The starting design was a 90-residue minibinder that lay with its first and third helices against a GIY-YIG domain-containing protein from an unclassified Thiomonas.

Target sequence: MHSMQIEATWSNPVYLRKCKPGGLIYELDLNELPTEPGVYVFCRTHGQKISPIYIGETLNLRSRIKSHLNSLPLMRAIENAATGKRLLIYCTVKAGSDAKAKKHVKVIEKALILHAQGEGHILFNKKGTKLPTDEISFTGNRTSEAIAPRSMFIKKALT

Starting binder sequence: MDELEEEFMELAFLIQEGRSSRVRRRALRRLREFARRYPRDFLRKIRKYGAFFEKRRREYLEAKENGEDPSISPEDLELLEFVAEFARRN

The two are predicted to dock like this:
Amino acid sequence: MHSMQIEATWSNPVYLRKCKPGGLIYELDLNELPTEPGVYVFCRTHGQKISPIYIGETLNLRSRIKSHLNSLPLMRAIENAATGKRLLIYCTVKAGSDAKAKKHVKVIEKALILHAQGEGHILFNKKGTKLPTDEISFTGNRTSEAIAPRSMFIKKALT
Amino acid sequence: MDELEEEFMELAFLIQEGRSSRVRRRALRRLREFARRYPRDFLRKIRKYGAFFEKRRREYLEAKENGEDPSISPEDLELLEFVAEFARRN
């Protein structure tokens, strides 16, 4: 079995600014975003905790985020998250072709979604669509939790 | 959020982010039915959130004029046109 190696570089956070009532909900400086392929995470912060809200992939980060800023259901979901600052963080993908980049961003997105869910985060991604994974839920105790977390995810495609 | 707003938002999300044309098309049909069934509530929602629909429509037109891919599905475009016509007629 040959494993794929994917390289991705994380950005610094880009903070969302709340708009005045009657317009859009959030804005940000789109010039801070590259036009490259990548995976992005809308988050909120409170103190030292950073919680993901929505994770997505694209071949053009600037274009996709611009489209999201005028997506009513997504911006409302981000607004309705718990208290804290809203931010965007993203990673860019180095690939030799659009076909390769398209594959890599999908793999990264899936991995980030599975990781966030395994950490107990509730993503807006899950609303309205089902992820192609099986979830194992354990009922246990302090001893069993030293062995395994209460929830684990595994790819479907296996028997 | 009340039940009607939650349904409106779910349908809008499926139209904009649905994974297949079938999912997006079904959601659009359900949204048209929502508008027929609750016309006052629908009008209130599209006016309350008018800036989103106008901005999204404006960006589509600008991308197309510049020869760029607007990255908006046909179903999403139909939603934008439906919203604009509904608001104009009511």

The site centered on the target's largely helical stretch from Ser63 to Arg76. From the binder's first helix, Met9, Ala12 and Phe13 covered the area around target Leu72 and Pro73, while Glu5 and Glu17 formed salt bridges with target Arg76 and Arg64. From the third helix, Phe52 settled between target Leu24, Ile25 and Leu72, and Arg56 and Glu59 hydrogen-bonded to target Asn70.

Every structure and every gain, loss or tie described here was computed, not measured. Each variant was built from, and compared with, the best design so far, called the reference.

The first variant, Phe52→Met, ranked far worse than the starting design. The binder's ring had touched target Leu24, Ile25, Asn70, Ser71, Leu72 and Met75, and with methionine the complex could not be modelled reliably. A flexible chain is probably a poor replacement for a broad, rigid ring in this mostly nonpolar spot.

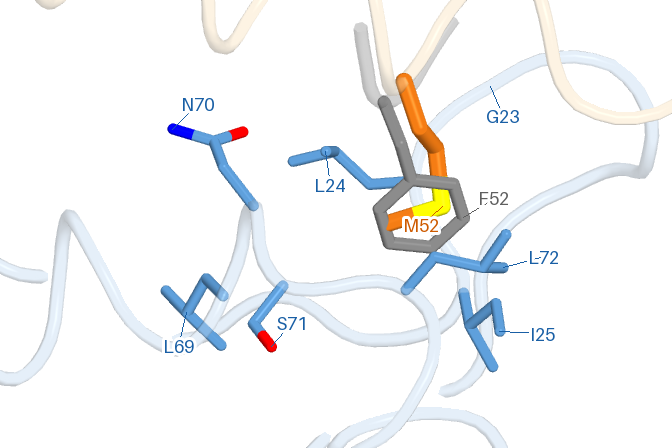
Phe52→Met near target Leu24, Ile25 and Leu72, with the old side chain in gray, the new one in orange and target residues in blue. These views use one predicted model apiece and draw its polar contacts as dashes; the text counts only contacts that most of the models share.

Glu59→Tyr was predicted to be neutral. The binder's glutamate had rested against target Lys66 and hydrogen-bonded to Asn70, whereas tyrosine lay across Lys66, Ser67 and Asn70 without that bond. Wider coverage may have roughly paid for the lost polar contact, and the reference stayed as it was.

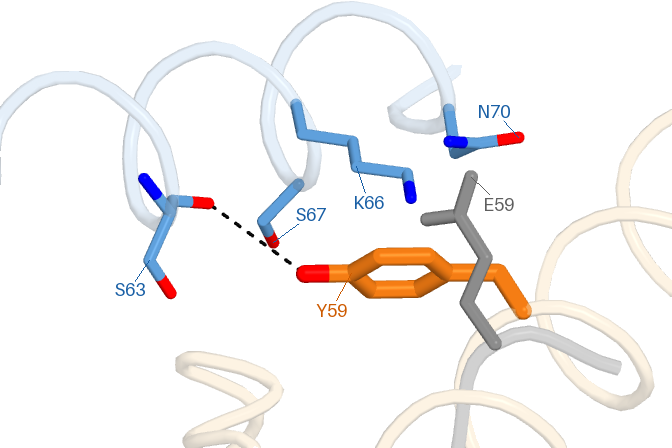
Glu59→Tyr beside target Lys66, Ser67 and Asn70.

With Glu17→Arg + Phe53→Val, predicted affinity decreased sharply, and no dependable binding arrangement emerged. The first substitution put a positive charge where the binder had paired with target Arg64, and the second shrank a side chain that leaned on target Leu72. Either could have done harm, and their effects could not be separated.

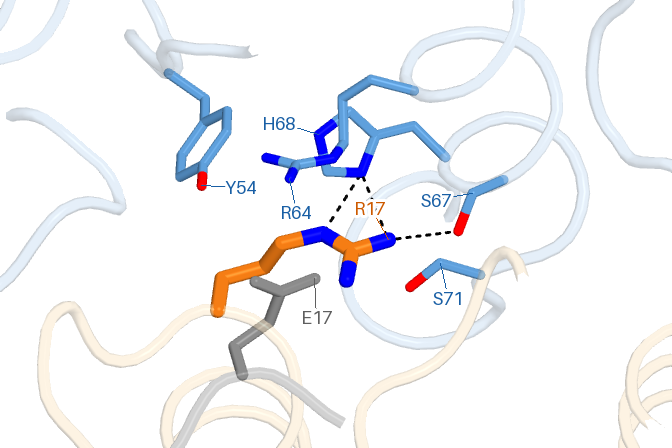
Glu17→Arg with target Arg64, Ser67, His68 and Ser71.

Gln16→Leu was computed to be strongly unfavorable. Glutamine, on the binder's first helix, had hydrogen-bonded to target Ser71 while touching Pro73. Leucine cannot make that bond, which may explain the result, although this variant's placement was too uncertain to read contacts from.

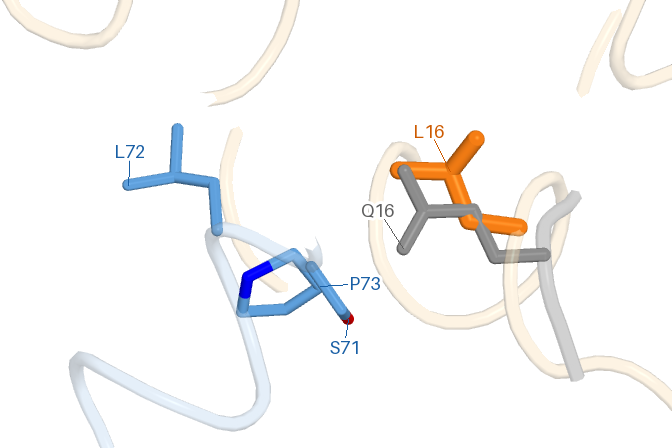
Gln16→Leu, laid onto the earlier design's pose, near target Ser71, Leu72 and Pro73.

Gln16→Glu ranked far better and became the reference. Glutamate preserved the hydrogen bond to target Ser71 and the contact with Pro73, and also fitted snugly against the serine. Elsewhere, binder Glu59 gained a hydrogen bond to target Ser67 as binder Arg56 lost one to its backbone. These were small shifts for so large an effect, but a charged carboxylate may accept the serine's hydrogen bond more strongly than an amide does.

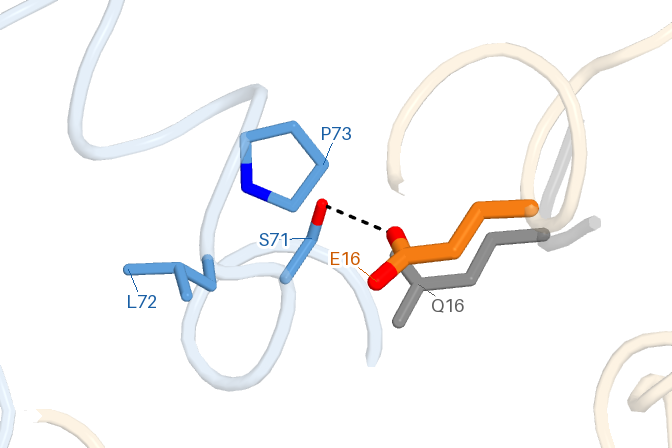
Gln16→Glu beside target Ser71, Leu72 and Pro73.

Ala51→Leu left predicted affinity essentially unchanged and was not kept. Alanine, on the binder's third helix, had touched target Gly23, and leucine reached Leu24 as well. This edge of the site apparently had room for extra bulk without rewarding it.

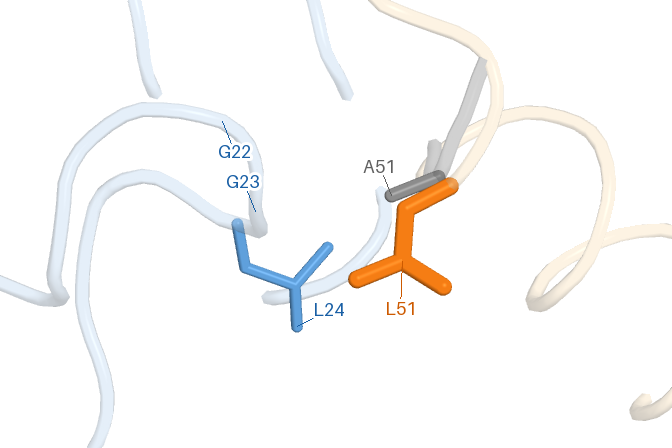
Ala51→Leu near target Gly22, Gly23 and Leu24.

The pair Phe13→Trp + Ser71→Tyr was predicted to be beneficial, and both substitutions entered the reference. Tryptophan retained the phenylalanine's contacts with target Tyr54, Pro73 and Phe124 and added Leu74. In a binder loop, Ser71 had only grazed target Ser67, but tyrosine lay along Ser63, Arg64 and Ser67 and hydrogen-bonded to Ser63. Binder Glu6 also gained a salt bridge with target Arg76, and binder Arg19 reached target Gly128. This variant alone could not show which substitution mattered more.

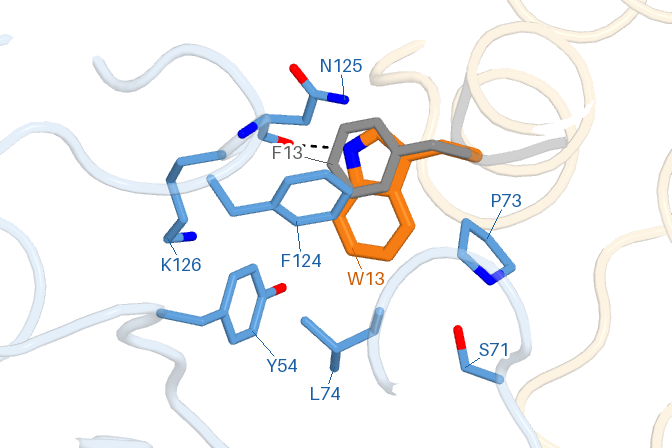
Phe13→Trp among target Tyr54, Pro73, Leu74 and Phe124.

Arg19→Met ranked about level with the reference and was set aside. This binder loop residue traded its contact with target Gly128 for one with Lys127, suggesting that neither the arginine's charge nor its particular partner counted for much.

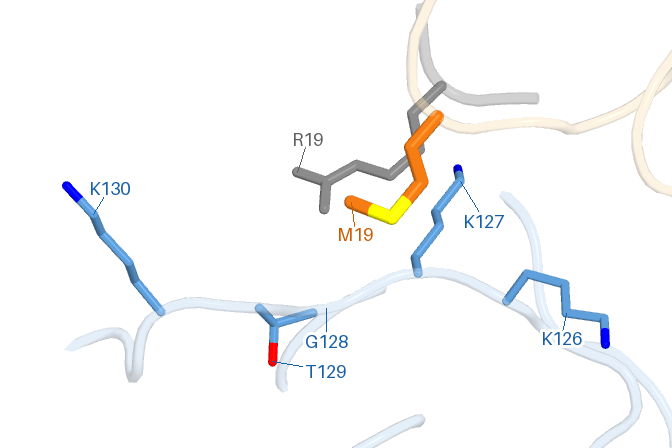
Arg19→Met near target Lys127 and Gly128.

Predicted affinity decreased with Arg19→Asn + Tyr71→Asp. Asparagine left target Gly128 and merely brushed Thr129. Aspartate formed a salt bridge with target Arg64 but gave up the tyrosine's hydrogen bond to Ser63 and its broad contact with that helix. Since binder position 19 had tolerated methionine, losing the tyrosine seemed the likelier cause, though the two changes were not tested separately.

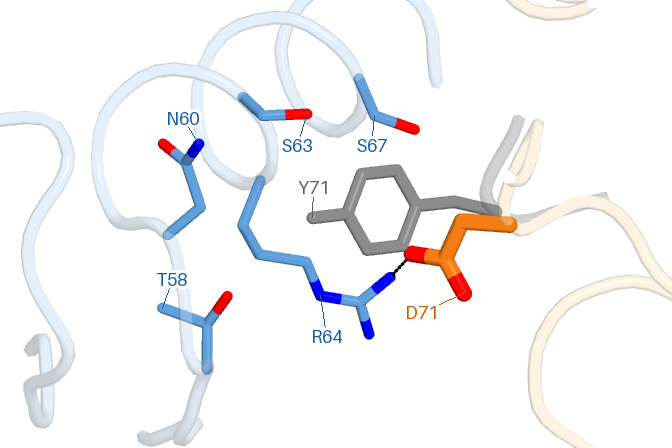
Tyr71→Asp beside target Ser63, Arg64 and Ser67.

Phe53→Leu was computed to be unfavorable. The binder's phenylalanine had reached target Leu72, while leucine made no lasting contact with the target, and binder Ala12 lost touch with target Pro73. Hydrophobicity alone seemed insufficient here. A need for the ring's reach would also fit the earlier variant containing valine.

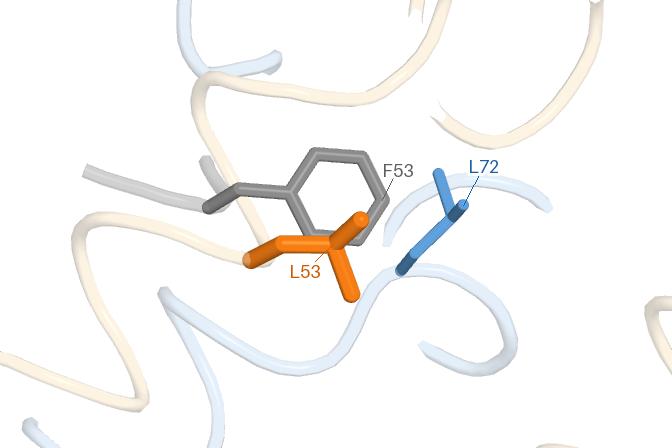
Phe53→Leu opposite target Leu72.

Gly18→Asp was predicted to be neutral, so glycine stayed. This binder loop position had no consistent target partner until aspartate formed a salt bridge with Lys126. At the rim of an interface, such a pair may gain little over leaving both charges in water.

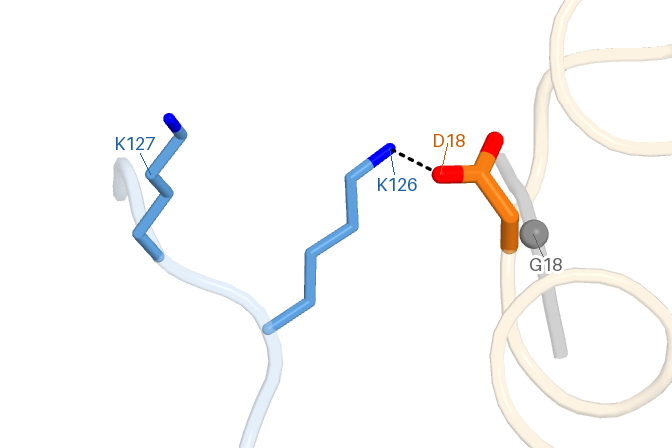
Gly18→Asp near target Lys126 and Lys127.

Glu59→Pro ranked worse. Proline lost the glutamate's contact with target Lys66 and its hydrogen bond to Asn70, and made no stable contact in return. Farther away, binder Glu6 lost its salt bridge with target Arg76. Proline also lacks the backbone NH that a helix relies on, so it may have disturbed the binder's third helix.

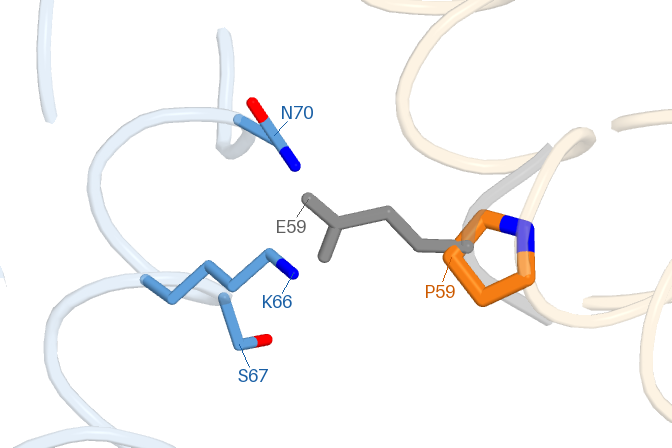
Glu59→Pro facing target Lys66, Ser67 and Asn70.

Pro70→Phe, in the binder loop, was predicted to be deleterious. Proline had only skimmed target Ser67, and phenylalanine found no steady partner. The neighboring binder Tyr71, however, lost its hold on target Ser63, hydrogen bond included. The rigid proline probably helped shape the loop that presented the tyrosine.

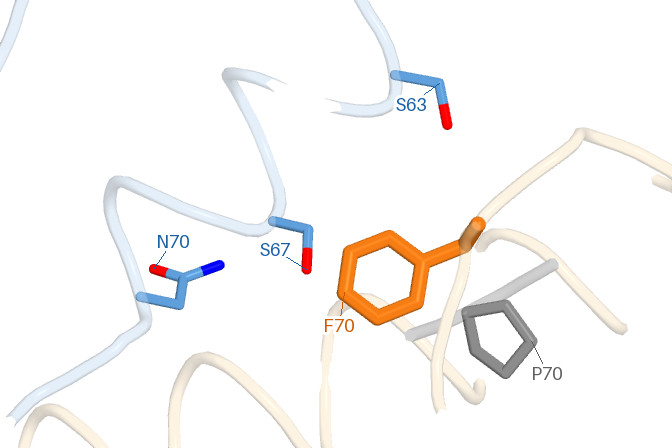
Pro70→Phe near target Ser63, Ser67 and Asn70.

Glu5→Tyr made no appreciable difference to predicted affinity and was not carried forward. A hydrogen bond replaced the glutamate's salt bridge with target Arg76, and binder Glu6 and Met9 also lost their contacts with that arginine. Charge pairing at this end of the first helix therefore looked dispensable.

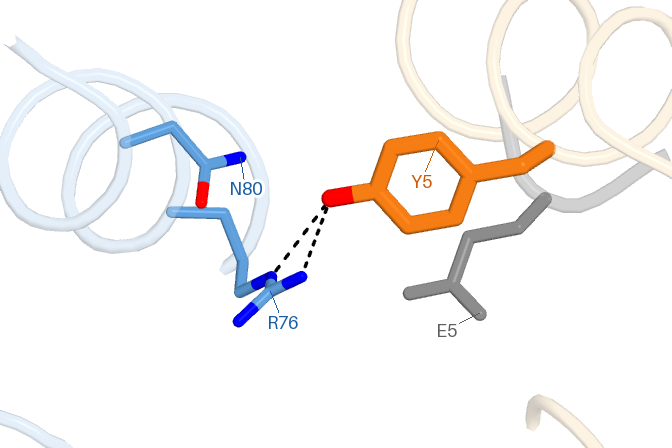
Glu5→Tyr beside target Arg76 and Asn80.

Predicted affinity increased with Glu59→Phe, which became the reference. The ring gave up the hydrogen bond to target Asn70 but spread over Lys66, Ser67 and Asn70. Nearby, binder Arg56 gained a hydrogen bond to the backbone of target Asn70. Tyrosine had covered the same residues with no predicted benefit, so coverage alone did not explain the gain. The missing hydroxyl could have mattered, as could the substitutions adopted in between.

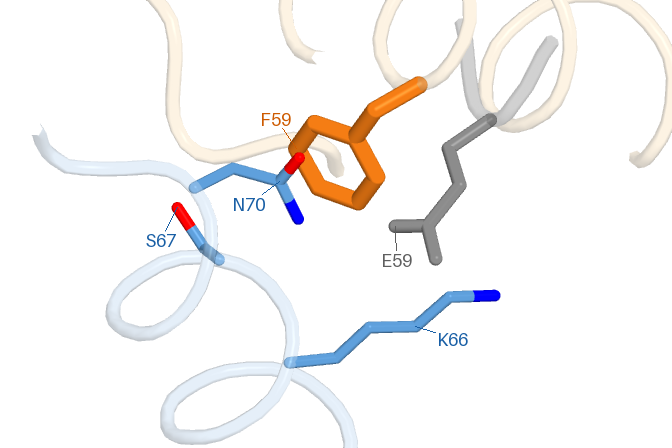
Glu59→Phe against target Lys66, Ser67 and Asn70.

The reversion Trp13→Phe ranked about the same, and tryptophan was retained. The smaller ring lost target Leu74 but still met Tyr54, Pro73 and Phe124. Either aromatic seemed adequate, which pointed to binder Tyr71 as the main source of the earlier paired gain, although the reference had since changed at position 59.

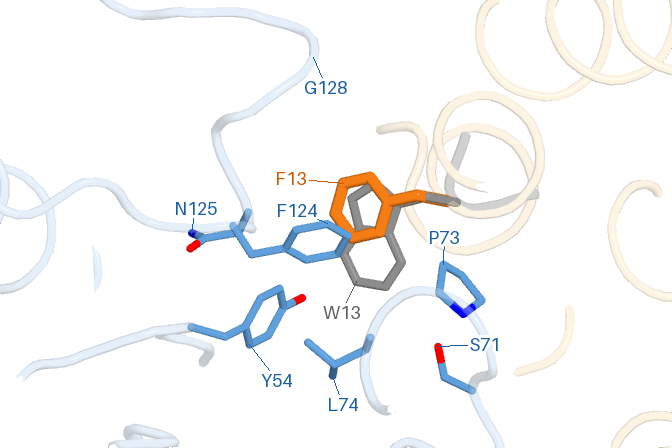
Trp13→Phe among target Tyr54, Pro73, Leu74 and Phe124.

Glu16→Leu + Tyr49→Glu was computed to be strongly unfavorable. Leucine still touched target Ser71 and Pro73 but could not hydrogen-bond to the serine. Glutamate at binder position 49 kept the tyrosine's contact with target Leu72 and formed a salt bridge with Arg76, while binder Glu5 lost its own. Leucine at 16 had already ranked far worse by itself, making it the leading suspect, though a cost from losing Tyr49 could not be excluded.

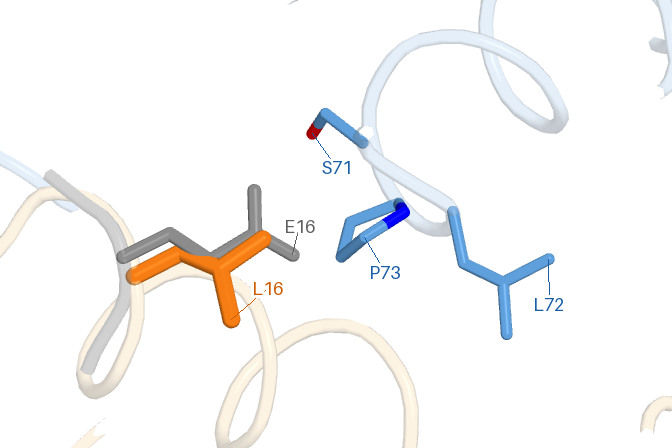
Glu16→Leu beside target Ser71, Leu72 and Pro73.

The best design overall carried Phe13→Trp + Gln16→Glu + Glu59→Phe + Ser71→Tyr. It ranked far better than the starting design, and its interface was predicted with confidence.

Final binder sequence: MDELEEEFMELAWLIEEGRSSRVRRRALRRLREFARRYPRDFLRKIRKYGAFFEKRRRFYLEAKENGEDPYISPEDLELLEFVAEFARRN

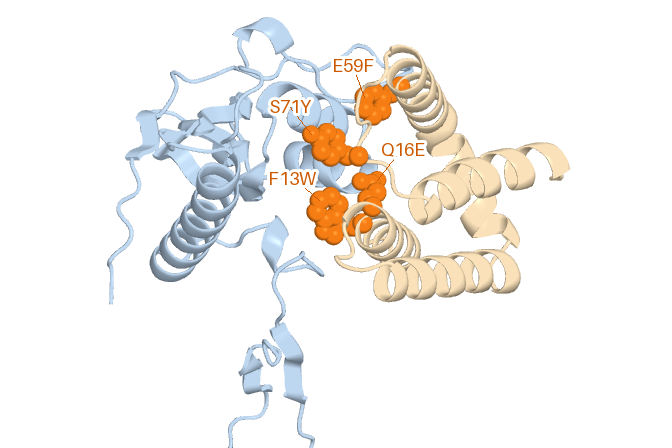
The whole final complex, with the target in pale blue, the binder in pale orange and the side chains that differ from the start as orange spheres.

For this target, the predictions favor an aromatic framework around a well-placed hydrogen bond. That bond runs from binder position 16 to target Ser71, with glutamate preferred over glutamine. The framework consists of binder Phe52 against target Leu24, Ile25 and Leu72, Phe53 reaching Leu72, and either phenylalanine or tryptophan at 13 over Pro73 and Phe124. Along the target helix from Ser63 to Asn70, they favor phenylalanine at binder position 59 and, on less direct evidence, tyrosine at 71 supported by Pro70. Keeping binder Glu17 opposite target Arg64 is prudent, though it was never changed alone.

The predictions argue against leucine at binder position 16, smaller or nonaromatic replacements like those tried at 52 and 53, proline at 59 and phenylalanine at 70. Positions 5, 18, 19 and 51 each tolerated a change without benefiting from it. No substitution that placed a new acid against a target lysine or arginine belonged to a better-ranked variant, so a salt bridge appears to be a poor reason to give up a well-seated ring.